# Fitting a minibinder to a bacterial PadR family regulator

How does a small helical protein hold on to a surface that is partly greasy and partly charged? The site on this bacterial PadR family transcriptional regulator mixes tyrosine and proline rings with lysines and arginines. The rings offer surface to pack against, while the polar groups need partners that repay the cost of displacing water.

The target sequence: MLEVHMPADALPKLTPEQAEMLVLSVLAEGPSYGYAISKSVAARSGGMFSMGPAKLYPMLARLEKQGLISPSWEVVRAEGAGEGSTGRRRKWYTLSDRGRHRLGQHVAAHRRFTSLIDSFIAPREGLPA

The starting binder, 63 residues long: SEEEVLEAWAAELGVNDDEEGKAKLEADRKKAEEDGKLEKRLAKLRAMLDQYRREAAEEEEEQ

The two are predicted to dock like this:
């Protein structure tokens, strides 16, 4: 099994808006939690970006405060629940209706911008592949 | 680490890593200190980082 290797000098920087769009996109596919979201962003980008906990978790807190994502806690019971075990909690997020709308605005703006740029750099006849 | 906590603070504010963003972070830090909420704010940020470590350990244990 090969570990994904990123070049030291090739990491793109995302604006806060771009990072938000990626996180909301992951949640549009289903509920998730912080570490899983981080892994999904890294996997989908082929390792080009990673969102460490110092960037991702405070963003999730901000999105929650804005009502864009909704938290729920999975209570994970220890084996042998009646034997003095204590449960652990995993905080899950679900994209809210407001969050879906915000994601739609991000996507539309991005596609409009990309289409505009593409019209300036559309493929030209005779250019090498 | 202190670097991670500061990064988390900036991310919660949603500021870029530029001079304007650094100024906003410093202003927010000073406001928290003046309001007597600095320690509470730092504890909250550290708890977020601890949550990450727990989730990562749980998932790596599954693999």
């Amino acid at each position: 099994m090969l570990e994904v290797h990123m070049p030291a000098d090739a990491l793109p920087k995302l604006t806060p808006e771009q990072a938000e769009m990626l996180v909301l996109s992951v949640l549009a596919e289903g509920p998730s939690y912080g570490y899983a979201i981080s892994k999904s962003v890294a996997a989908r980008s082929g390792g080009m970006f990673s969102m460490g906990p110092a960037k991702l978790y405070p963003m999730l807190a901000r999105l929650e405060k804005q009502g864009l994502i909704s938290p729920s806690w999975e209570v994970v019971r220890a084996e042998g629940a009646g034997e003095g075990s204590t449960g652990r909690r995993r905080k899950w997020y679900t994209l809210s209706d407001r969050g879906r709308h915000r994601l739609g605005q991000h996507v539309a703006a991005h596609r409009r911008f990309t289409s505009l740029i593409d019209s300036f750099i559309a493929p030209r006849e005779g250019l090498p592949a | 680490s202190e670097e991670e906590v500061l990064e988390a603070w900036a991310a919660e504010l949603g500021v870029n890593d530029d001079e304007e963003g650094k100024a906003k972070l410093e202003a927010d830090r000073k406001k928290a200190e003046e309001d007597g909420k600095l320690e509470k704010r730092l504890a909250k940020l550290r708890a977020m980082l601890d949550q990450y470590r727990r989730e990562a350990a749980e998932e790596e244990e599954e693999q």

All structures and binding outcomes here come from computation, not from measurement.

In the starting model, the binder's first helix lies against the target's Ala54, Lys55 and Pro58. Its third helix runs across the target's Tyr57 and Tyr35 toward Arg88 and Arg90. Each mutant is made from the current lead, the best design so far, and compared with it.

## N16F

What happens when an asparagine in a binder loop becomes phenylalanine?

Prediction: The mutant ranks worse. Binder Asn16 rests against the target's Pro16, but with phenylalanine there the model cannot place the binder reliably. Aromatic rings often pair well with proline, yet this one may be too bulky for the loop.

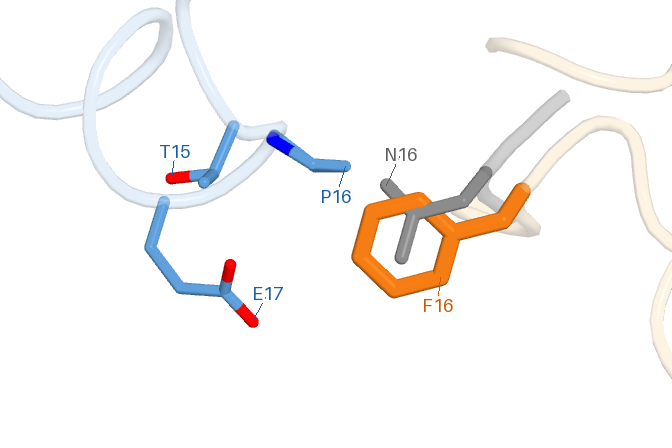
N16F near target Thr15, Pro16 and Glu17, with the old side chain in gray, the new one in orange and target residues in blue. Here and below, any dashes link polar atoms that lie close in one sampled model; only those that persist from model to model count as bonds in the text.

## A56D

How does aspartate compare with alanine at position 56 of the third helix?

Prediction: The ranking is essentially unchanged. Asp56 keeps the alanine's contact with target Tyr35, and also packs against and hydrogen bonds to target Tyr57. However, binder Ala8, Met48 and Leu49 each give up an interaction, which may cancel the gain. The starting design remains the lead.

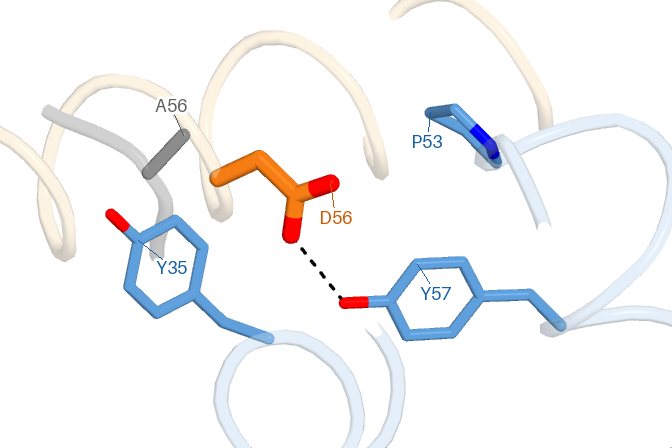
A56D with target Tyr35, Pro53 and Tyr57.

## L49V/E58R

What comes of shortening a leucine and reversing a charge in the third helix?

Prediction: The pair is computed to be unfavorable, and no dependable binding arrangement emerges. In the lead, binder Leu49 touches target Pro53 and Ala54, while binder Glu58 forms salt bridges with target Arg88 and Arg90. Valine has less reach and arginine could be repelled, so either replacement might be responsible.

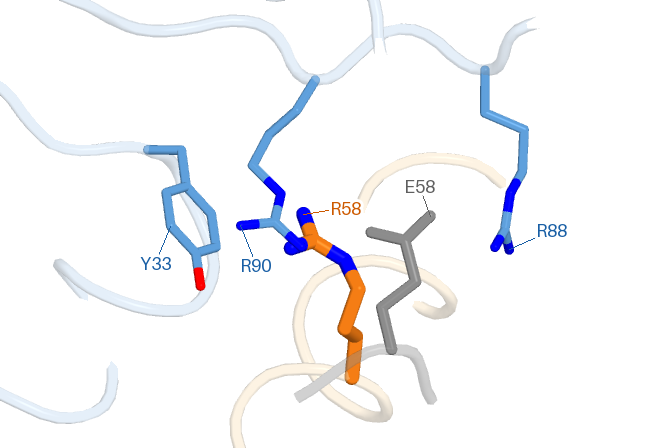
E58R, overlaid on the earlier design's pose, with target Tyr33, Arg88 and Arg90.

## N16G/E59A

What if one side chain is removed from the loop and another trimmed in the third helix?

Prediction: This mutant ranks higher and becomes the current lead, carrying both replacements forward. Gly16 only grazes target Pro16. Ala59 still packs against target Tyr35, but gives up the glutamate's hydrogen bond to Tyr33 and salt bridge with Lys39. Lost contacts do not explain a gain, and this comparison cannot separate the two replacements.

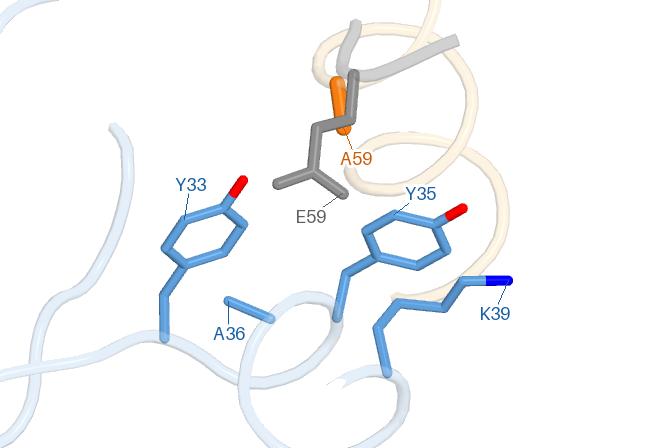
E59A with target Tyr33, Tyr35, Ala36 and Lys39.

## E61D

Does the length of an acid near the binder's C-terminus matter?

Prediction: The mutant ranks level with the lead and is not kept. Binder Glu61 forms a salt bridge with target Arg77, whereas the shorter aspartate finds no lasting partner. That peripheral ion pair seems to contribute little.

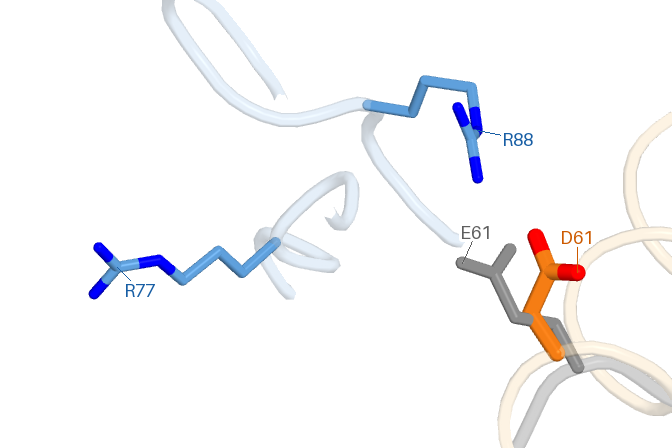
E61D with target Arg77 and Arg88.

## E55K

How does the third helix respond to lysine in place of Glu55?

Prediction: Predicted affinity decreases. Binder Glu55 packs against target Tyr33 and Tyr57, and hydrogen bonds to Tyr57 and the backbone of Tyr35. With lysine, the binder's placement becomes uncertain. Lysine cannot accept hydrogen bonds as a carboxylate does, and it brings positive charge to an already basic surface.

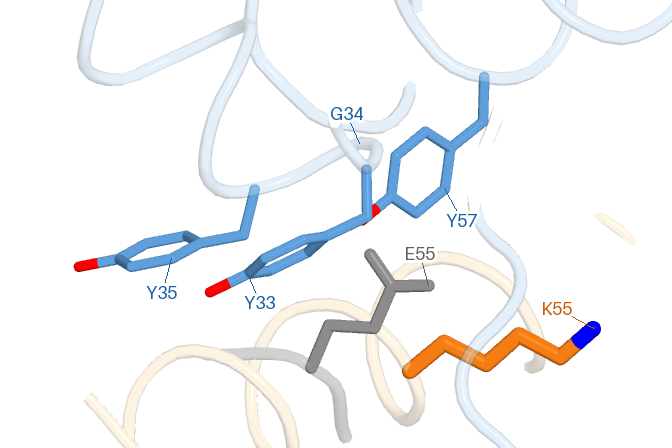
E55K with target Tyr33, Gly34, Tyr35 and Tyr57.

## A59E

What does returning position 59 to glutamate do, with Gly16 still in place?

Prediction: The mutant ranks lower. Glu59 recovers its hydrogen bond to target Tyr33 and salt bridge with target Lys39, and packs against Tyr33 and Tyr35. This reversal isolates position 59 and shows that alanine is preferred in this background. Perhaps the polar contacts do not repay the cost of dehydrating and immobilizing a long, charged side chain.

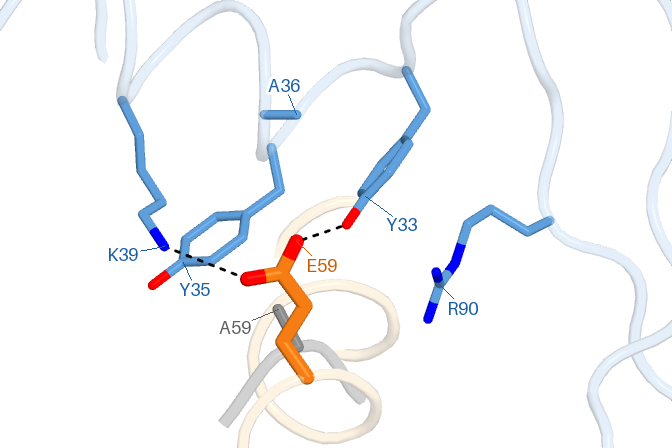
A59E with target Tyr33, Tyr35, Ala36, Lys39 and Arg90.

## A11D

What is the effect of aspartate at position 11 of the first helix?

Prediction: The modelled interface deteriorates. Binder Ala11 nestles against target Lys55 and Pro58, and its backbone hydrogen bonds to Arg62. Asp11 retains only the Lys55 contact. The binder shifts, pulling its Glu7 and Ala8 off target Ala54, which suggests that this spot is too snug for a carboxylate.

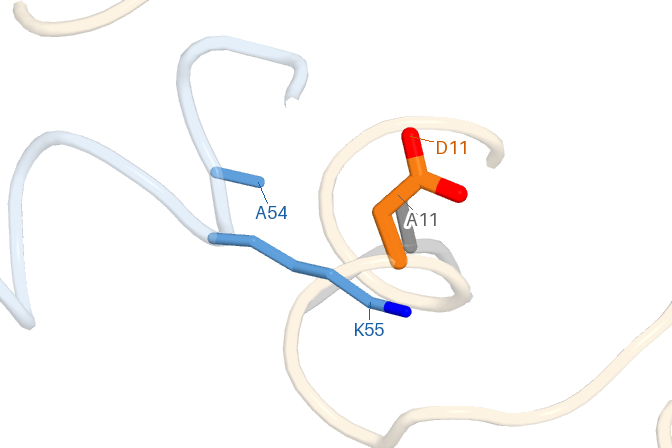
A11D, with the old binder overlaid on the new pose, beside target Ala54 and Lys55.

## E12H/A56D

How does histidine in the first helix combine with aspartate at position 56?

Prediction: The ranking holds steady, so the lead stays. Binder His12, like the glutamate before it, just brushes target Pro58 and Arg62. Asp56 again hydrogen bonds to target Tyr57, while binder Ala8, Met48 and Leu49 lose some packing. A neutral total could mean that neither replacement matters, or that they offset each other.

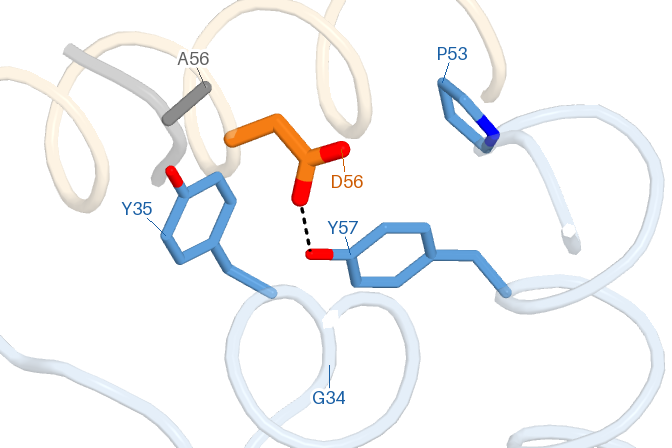
A56D with target Gly34, Tyr35, Pro53 and Tyr57.

## A8L/G14L

What follows from placing leucines in the first helix and the loop after it?

Prediction: The double mutant ranks worse, with no trustworthy pose. Binder Ala8 sits close enough to target Ala54 for a hydrogen bond between their backbones, and binder Gly14 skims target Pro16 and Arg62. Leucine could crowd the first position or strain the loop at the second, but their effects cannot be told apart.

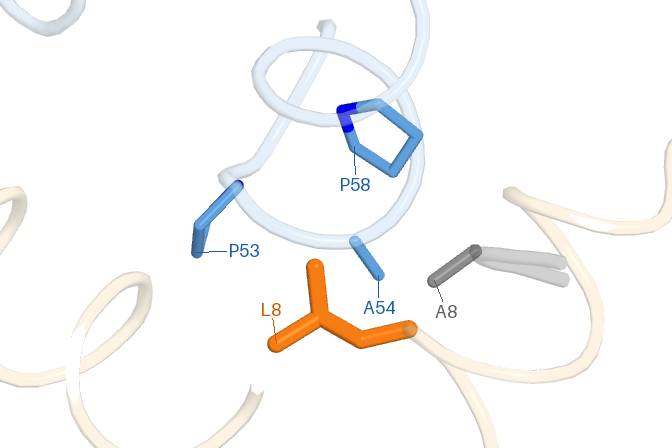
A8L with target Pro53, Ala54 and Pro58.

## E62Y

How does tyrosine fare in place of the binder's penultimate glutamate?

Prediction: The replacement is computed to be unfavorable. Binder Glu62 forms a salt bridge with target Arg90. Tyr62 trades it for packing against target Val76 and a hydrogen bond to Arg88. Among these arginines, negative charge appears to be worth more than an aromatic ring.

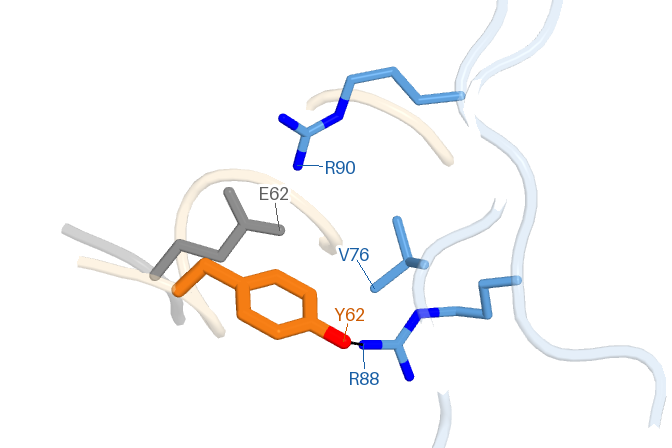
E62Y with target Val76, Arg88 and Arg90.

## E55M/E60D

What happens when one third-helix glutamate becomes methionine and another aspartate?

Prediction: Predicted affinity decreases sharply, and the model settles on no reliable arrangement. Methionine roughly matches the length of binder Glu55, but is poorly equipped to replace its hydrogen bonds to target Tyr35 and Tyr57. Binder Glu60 has no persistent target contact in the lead, so position 55 is the likelier cause, though it is not isolated here.

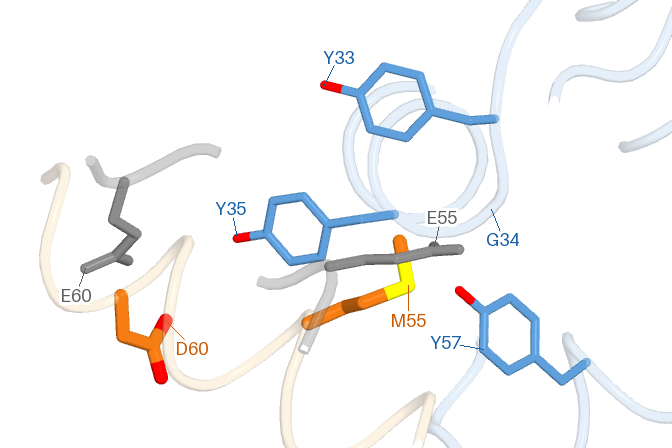
E55M/E60D with target Tyr33, Gly34, Tyr35 and Tyr57.

## L13F

What does an aromatic ring do at the end of the first helix?

Prediction: The mutant ranks lower. Binder Leu13 makes only glancing contact with target Arg62, and Phe13 has no steady partner on the target. The binder moves, gaining some third-helix contacts while its Ala11 leaves target Lys55 and Pro58. The ring may act indirectly, by changing how the binder's own helices pack.

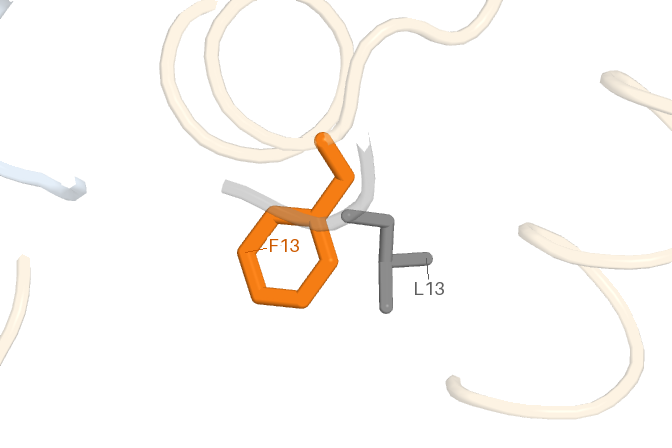
L13F, with the old binder overlaid on the new pose and no target residue close enough to draw.

## A56D

How does aspartate at position 56 perform alone in the Gly16/Ala59 background?

Prediction: The modelled interface improves, and this mutant becomes the current lead. Asp56 packs against target Tyr35 and Tyr57 and hydrogen bonds to Tyr57, while binder Glu60 gains contact with Tyr35. Binder Ala8, Met48 and Leu49 again lose some packing.

The same replacement was neutral in the starting design, possibly because nearby Glu59 crowded it with like charge. Its neutral result alongside E12H now suggests that the histidine masked a benefit.

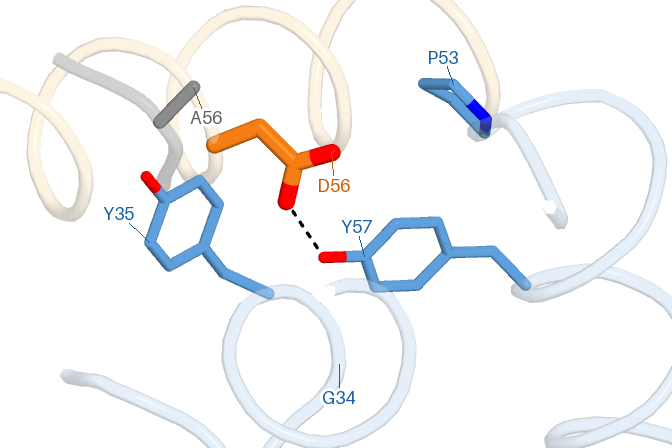
A56D with target Gly34, Tyr35, Pro53 and Tyr57.

## E55A

With Asp56 next door, what does trimming Glu55 to alanine do?

Prediction: The mutant ranks far worse and cannot be placed with confidence. Binder Glu55 has no stable target contact in this lead, so contacts do not explain the drop. Every mutant lacking this glutamate has ranked lower, which hints that its negative charge matters near the basic surface even without a fixed partner.

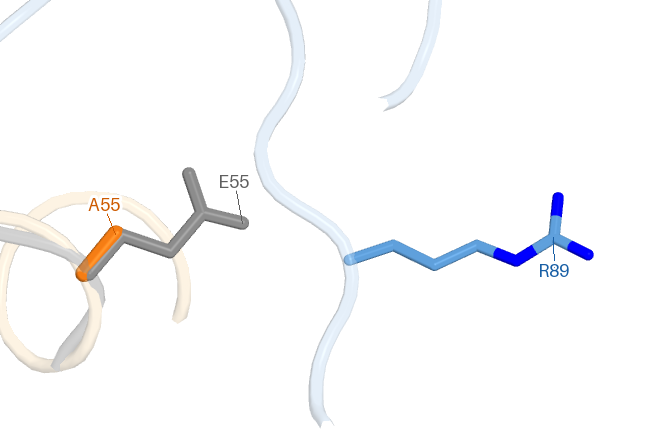
E55A, overlaid on the earlier design's pose, with target Arg89.

## Q51Y

What is the result of exchanging a third-helix glutamine for tyrosine?

Prediction: Predicted affinity increases greatly, and Tyr51 joins the current lead. Binder Gln51 has no consistent target contact in the preceding lead, and the tyrosine only lightly touches target Arg89. Aromatic rings can interact favorably with arginine, but so faint a contact does not account for a gain this large.

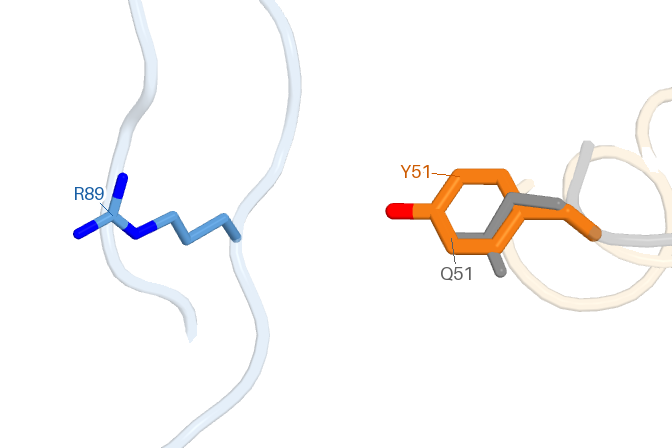
Q51Y with target Arg89.

## D56E

What difference does one extra methylene make at position 56?

Prediction: The modelled interface deteriorates markedly. Glu56 still touches target Tyr35, but loses the aspartate's packing and hydrogen bond with Tyr57. Binder Glu55 takes over hydrogen bonding to Tyr57, evidently without compensating. With charge unchanged, the likely explanation is geometry: the shorter acid puts its carboxylate at a better distance.

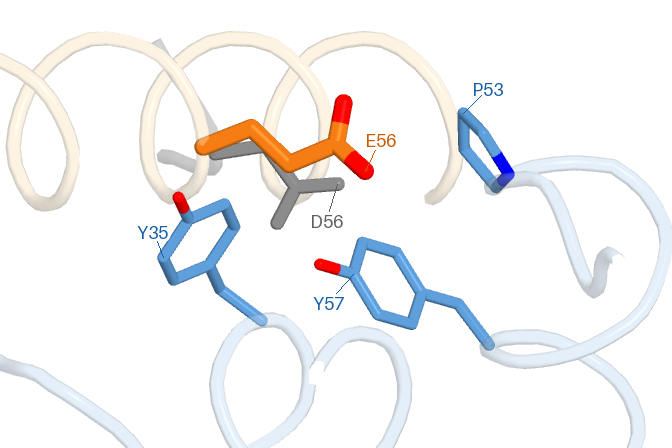
D56E with target Tyr35, Pro53 and Tyr57.

## E58K

How does the lead respond to lysine at position 58?

Prediction: The mutant ranks about the same and is not adopted. Binder Glu58 packs against target Arg88 and forms a salt bridge with it, while Lys58 makes no sustained contact. Neighboring acids may cover the loss. This also cautions against blaming charge reversal alone for the L49V/E58R result.

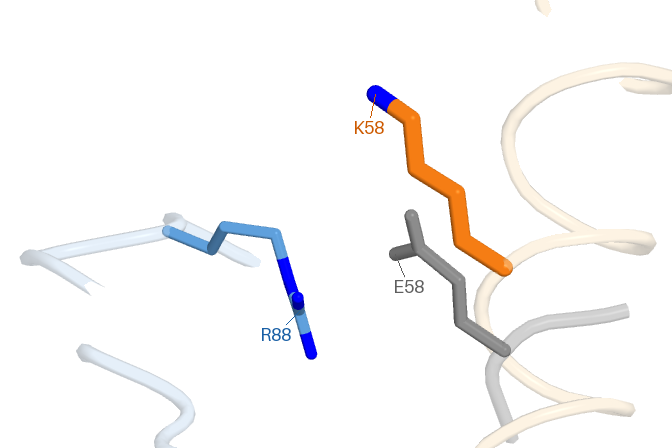
E58K with target Arg88.

## The overall best design

The best design is the Q51Y mutant, which carries N16G/Q51Y/A56D/E59A. It ranks far better than the start, and its interface is modelled with confidence.

Its sequence: SEEEVLEAWAAELGVGDDEEGKAKLEADRKKAEEDGKLEKRLAKLRAMLDYYRREDAEAEEEQ

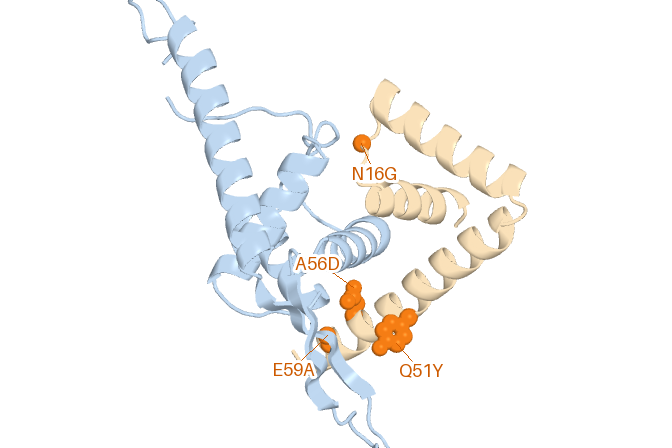
The final complex, with the target in pale blue, the binder in pale orange and side chains that differ from the start as orange spheres.

## What this target wants from a binder

The predictions favor a close fit against the target helix bearing Ala54, Lys55, Tyr57 and Pro58. Binder Ala8 and Ala11 provide small side chains there, with Met48, Leu49 and Tyr52 adding hydrophobic packing, although only Ala11 was probed alone.

Around target Tyr35 and Tyr57, the model prefers a short acid at binder position 56 and alanine at 59. Tyrosine at 51 is strongly favored, for reasons the contacts leave unclear.

Facing the target's arginines, the predictions favor glutamates at binder positions 55 and 62, which pair with Arg88 and Arg90 in the final model. The salt bridges from positions 58 and 61 appear dispensable individually.

The changes to avoid, by these predictions, are removing Glu55, lengthening Asp56, restoring Glu59, putting aspartate at 11, and placing aromatic rings at 13, 16 or 62.